User: How can a minibinder cover the greasy strands and aromatic rings of this SinR-like protein while satisfying the polar groups around them?

Target: MSVYAITYDLKKPNQDYDDLNEKIKSLGAYSKRFDSFWLVDSSLSASEIRDKLKKEIDSDDSLLVIETKKHWASFNLAEGACKWLKSESRTF

Starting binder: SSSDSVDAVIDYLLARMSPKVRRIARKFFNIVKELFLEGDGGDADEEEVIEYLEDAYEQILDQFPDS

Model: It begins by laying its second and third helices across that surface. All structures and outcomes here are computed, not measured. Each variant is built on the best design so far, the baseline, and compared with it.

User: What do K27L, E38D, Y52S and I60F do?

Model: Binder Lys27 touches target Thr7 and hydrogen-bonds to the Tyr8 backbone. Tyr52 meets target His71 and Trp72, Ile60 meets target Leu64, and Glu38 is free. Predicted affinity is lower. Leu27 loses the hydrogen bond, and Ser52 trades ring packing for a bond to His71; either could be responsible.

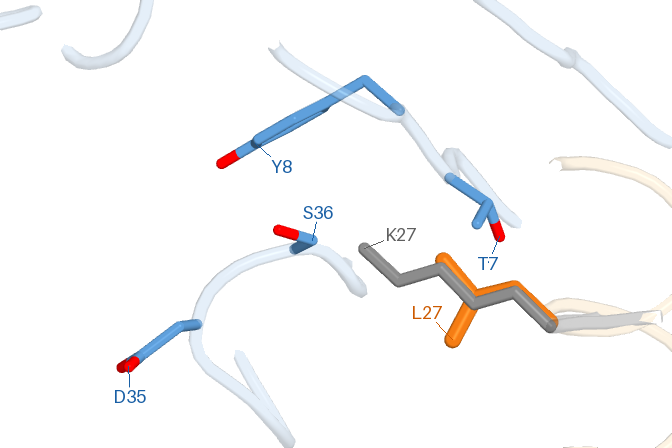
K27L beside target Thr7 and Tyr8, with the old side chain gray, the new orange and the target blue. Throughout, dashed lines are the polar contacts of just the one model drawn; the text counts only contacts that most of the models share.

User: What about F28I, E48R and Y52A?

Model: Phe28, in helix 2, nestles among target Ala5, Phe37, Leu64 and Ile66, while Glu48 has no regular partner. With the Tyr52 ring also removed, this comes out behind in the prediction. Ile28 misses Ala5 and Ile66, and Ala52 misses target His71, probably outweighing Arg48's new contact with target Phe75.

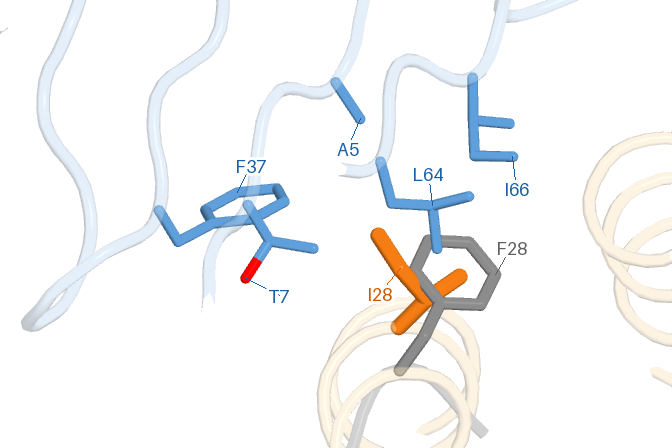
F28I among target Ala5, Phe37, Leu64 and Ile66.

User: And I24M, G42E, Q59K and Q63Y?

Model: Ile24 covers target Thr7, Tyr8 and Ser62 through Leu64. Gln59 and Gln63 hydrogen-bond to the target backbone at Glu67 and Val65; loop Gly42 is unengaged. The predicted loss is large. No reliable binding arrangement emerges, so disrupted packing and backbone bonds are only possible causes.

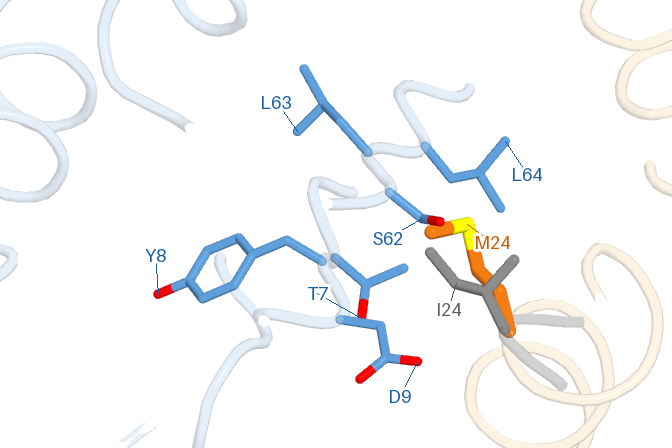
I24M near target Thr7, Tyr8 and Leu64.

User: How do I31S, Y52F and D55E fare?

Model: Ile31 lies against target Phe34 and Phe37, Tyr52 against His71 and Trp72, and Asp55 grazes target Glu67. Predicted affinity is higher, and all three enter the baseline. Ser31 keeps both partners, Glu55 grazes target Lys69, and Phe52 meets target Ile66, Thr68 and Trp72. Losing the hydroxyl may let the ring settle on greasier surface, though its contribution is not isolated.

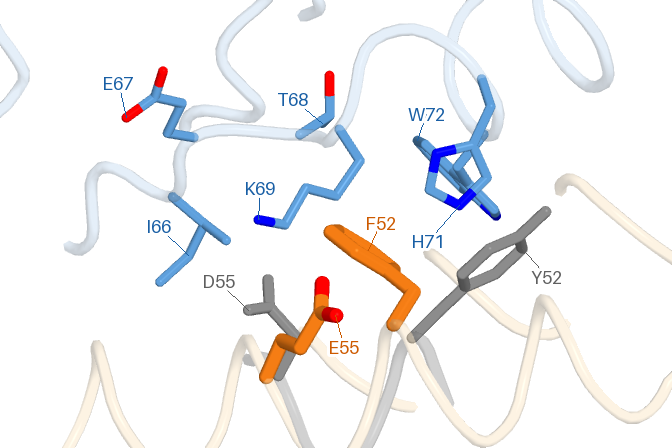
Y52F and D55E near target Ile66, Thr68, Lys69 and Trp72.

User: What happens with A25V, F28E and Q63L?

Model: Ala25 skims target Leu64, Phe28 covers the hydrophobic strands, and Gln63 contacts target Arg50 and Val65. This is expected to hurt greatly, and the binder cannot be placed reliably. Burying a carboxylate is a plausible cause, as is losing Gln63's backbone bond.

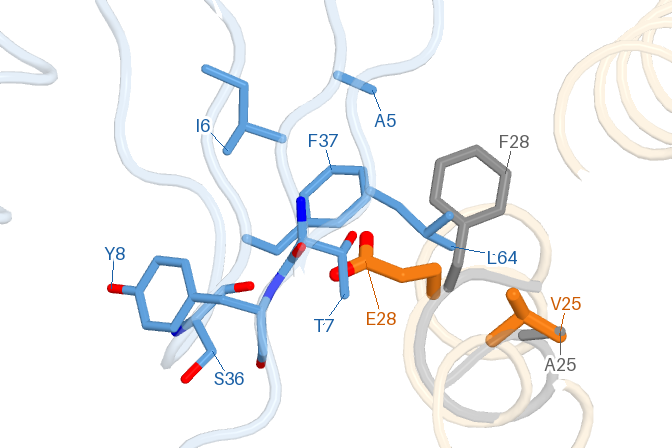
F28E and A25V, laid onto the earlier design's pose, near target Phe37 and Leu64.

User: And F36M, Y57F and S67Q?

Model: Only Phe36 touches the target, at Trp72. Predicted affinity is about the same, so the baseline stays. Met36 moves to target Phe75, perhaps exchanging one hydrophobic contact for an equivalent one.

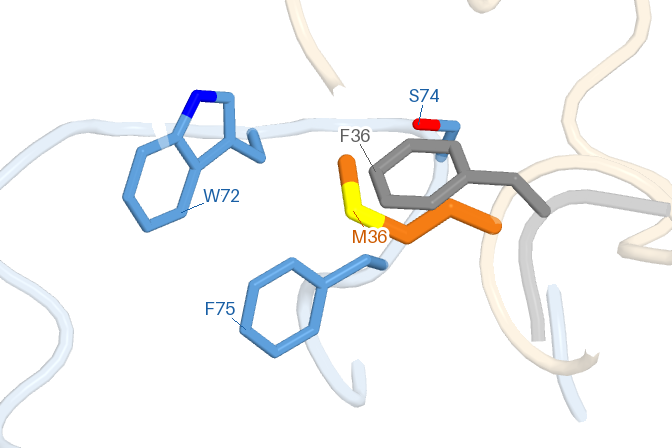
F36M near target Trp72 and Phe75.

User: What if F36M comes with S5R and D62E?

Model: Phe36 again starts on Trp72, while binder Ser5 and Asp62 lack steady partners. The prediction is essentially level, and nothing is kept. Met36 now meets target Ser74; the other two remain unengaged, which may explain their tolerance.

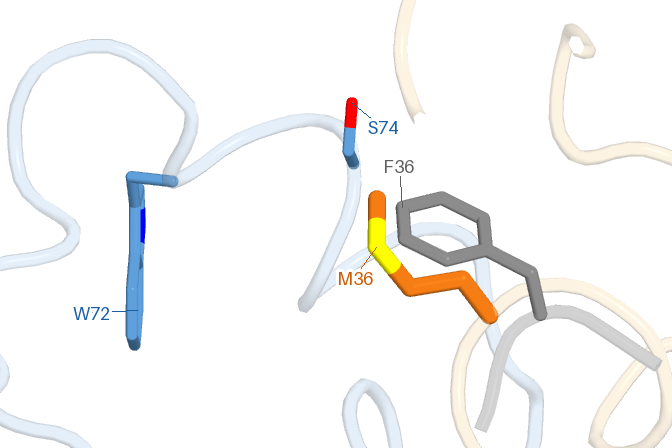
F36M near target Trp72 and Ser74.

User: How about E34Y, E46A and E55D?

Model: Binder Glu34 rests on target Phe34, Glu55 brushes target Lys69, and Glu46 is free. Little change is predicted, and the baseline holds. Asp55 forms a salt bridge with Lys69 while Tyr34 nearly loses contact, so the effects may cancel.

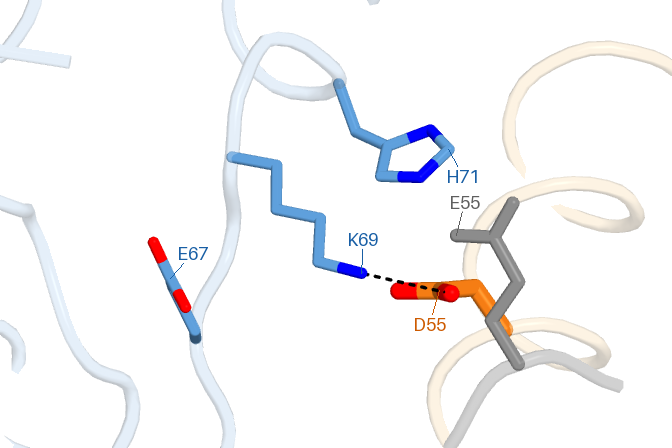
E55D near target Glu67, Lys69 and His71.

User: And F52Y, E55W and Q59N?

Model: In helix 3, Phe52 meets target Ile66, Thr68 and Trp72, Glu55 brushes Lys69, and Gln59 bonds to the target's Glu67 backbone. The prediction is roughly a tie, leaving the baseline unchanged. The shorter Asn59 loses that bond, but Tyr52 supplies one and Trp55 covers Ile66, possibly compensating.

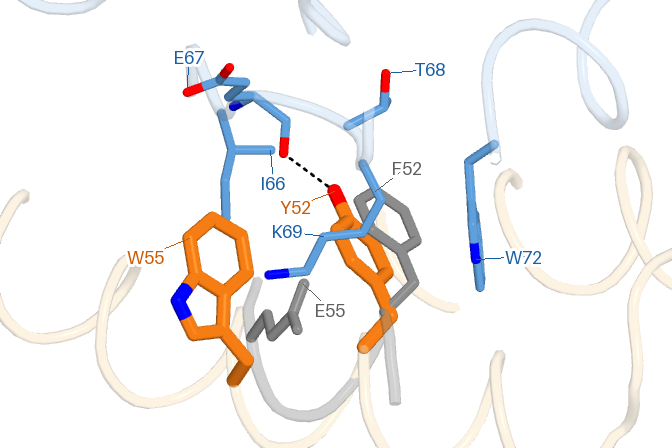
F52Y and E55W near target Ile66, Glu67 and Trp72.

User: What do L35Q, E55Y and A56W do?

Model: Leu35 lies against target Arg33, Phe34 and Phe37; Glu55 and Ala56 just reach target Lys69 and Ile66. The set is expected to reduce affinity. Gln35 bonds to Arg33 but leaves Phe37. Trp56 takes Ile66 while binder Phe52 loses its packing, suggesting crowding.

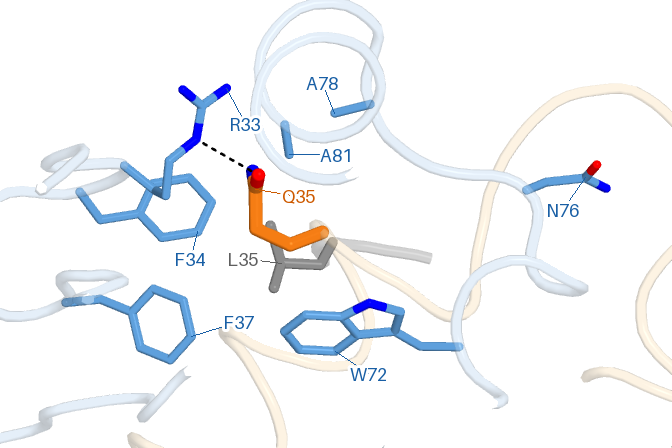
L35Q beside target Arg33, Phe34 and Phe37.

User: What about F28Y, F36Q and Q59K?

Model: Phe28 touches target Thr7 and the hydrophobic patch, Phe36 touches target Trp72, and Gln59 bonds to target Glu67. The result is a predicted loss. Lys59 retains the bond, but Tyr28 leaves Thr7 and Gln36 disengages. Added polarity may suit these nonpolar contacts poorly.

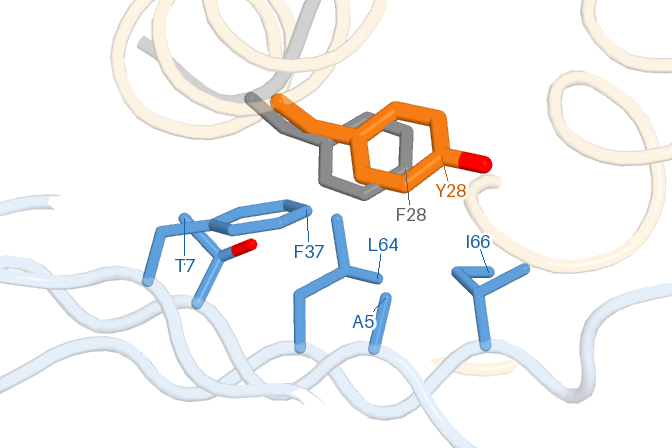
F28Y among target Thr7, Phe37, Leu64 and Ile66.

User: And D4A, N30Y, F36M and D43S?

Model: Of these, only Phe36 has a steady partner, target Trp72. This variant comes out ahead in the prediction and becomes the baseline. Met36 and binder Leu35 reach target Phe75, and loop Ser43 meets target Leu77. Binder Lys27 and Glu48 gain hydrogen bonds to target Ser36 and Ser74. Since earlier F36M variants are neutral, D43S is a plausible contributor, although Ala4 and Tyr30 could act without touching the target.

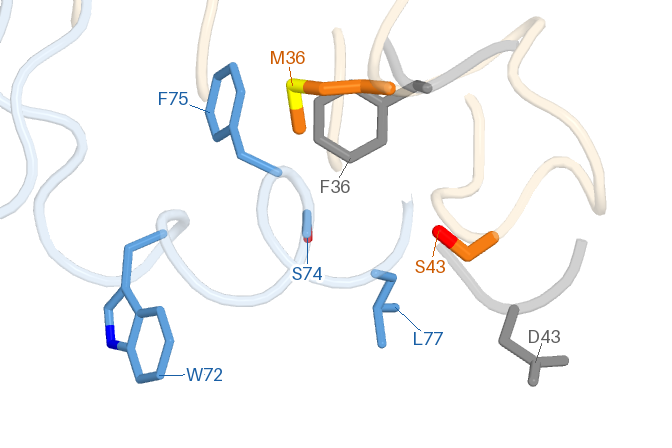
F36M and D43S near target Phe75 and Leu77.

User: How do R23H, S43T and E48I fare?

Model: Arg23 forms a salt bridge with target Asp9, Ser43 touches Leu77, and Glu48 bonds to Ser74. Predicted affinity is lower. His23 makes only a hydrogen bond, Thr43 leaves Leu77, and Ile48's side chain cannot hydrogen-bond. Weaker polar pairing is a likely reason.

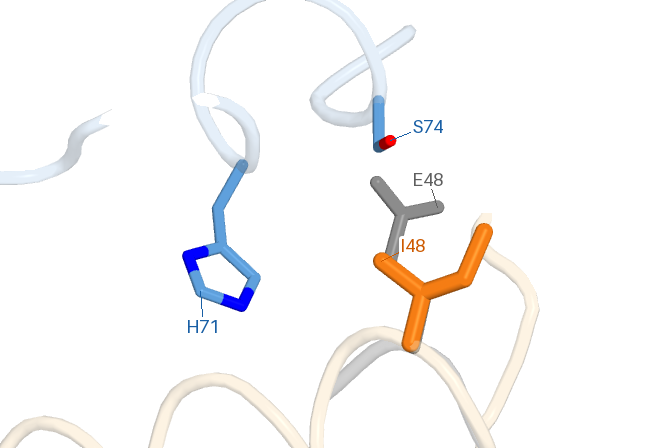
E48I near target His71 and Ser74.

User: What about K27I, S31I, D45S and E55S?

Model: Lys27 bonds to target Tyr8 and Ser36, and Glu55 now to target His71. Ser31 touches target Phe34 and Phe37; Asp45 is free. The combination is expected to hurt. Ile31 keeps both rings, but Ile27 and Ser55 lose those hydrogen bonds, which probably matters more.

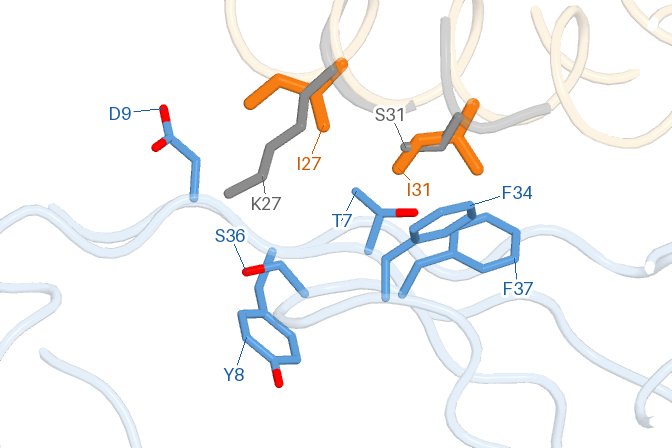
K27I and S31I near target Tyr8, Phe34, Ser36 and Phe37.

User: And K27V, F28Y and E34M?

Model: Lys27 makes those same bonds, Phe28 covers the strands, and Glu34 leans on target Phe34. This comes out behind in the prediction. Tyr28 and Met34 keep their predecessors' partners, whereas Val27 retains only target Thr7. Lost hydrogen bonds or a buried hydroxyl could explain it.

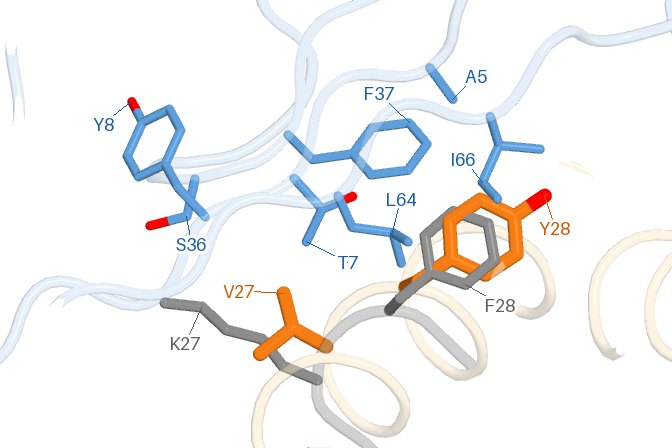
F28Y and K27V near target Thr7, Tyr8, Ser36 and Phe37.

User: What happens with F28W, S43E and E48S?

Model: Phe28 contacts target Thr7, Phe37, Leu64 and Ile66, while Ser43 and Glu48 engage target Leu77 and Ser74. These mutations are expected to reduce affinity. Trp28 keeps the packing and adds a bond to the target's Ala5 backbone, but Glu43 disengages and Ser48 loses its bond. The cost may therefore lie outside the larger ring.

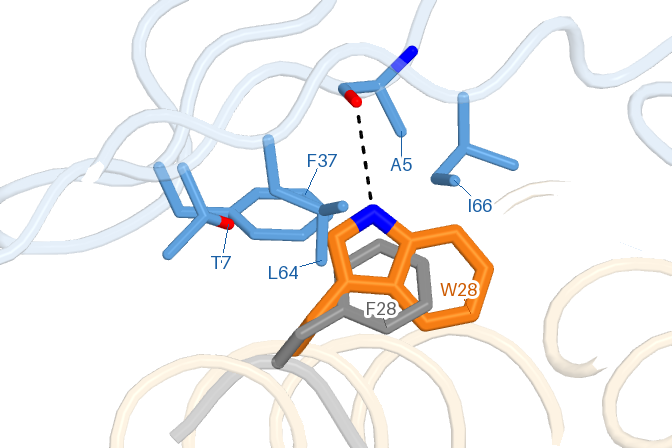
F28W among target Ala5, Phe37, Leu64 and Ile66.

User: Which design is best overall?

Model: The baseline carrying D4A, N30Y, I31S, F36M, D43S, Y52F and D55E has higher predicted affinity than the start and a confidently modelled interface.

Its sequence: SSSASVDAVIDYLLARMSPKVRRIARKFFYSVKELMLEGDGGSADEEEVIEFLEEAYEQILDQFPDS

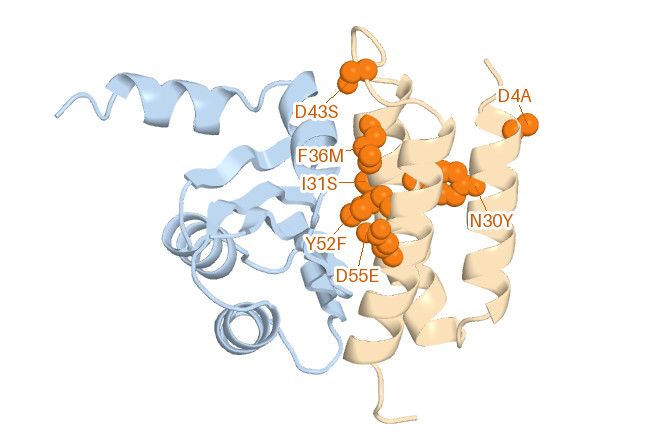
The final complex, with the target pale blue, the binder pale orange and side chains changed from the start as orange spheres.

User: What does this target want from a binder?

Model: The predictions favor a hydrophobic center: binder Ile24 and Phe28 on the strands around target Leu64, Leu35 on target Phe34 and Phe37, and an aromatic ring at binder position 52 near target Ile66. Binder position 36 accepts methionine or phenylalanine, and serine suits positions 31 and 43.

Around that center, they favor polar partners: Arg23 for target Asp9, Glu48 for target Ser74, and Lys27, Gln59 and Gln63 for the target's backbone. They disfavor charge or a hydroxyl at binder position 28, aliphatic residues at 27, small ones at 52 and bulk at 56. Because the mutations come in groups, each preference remains an inference.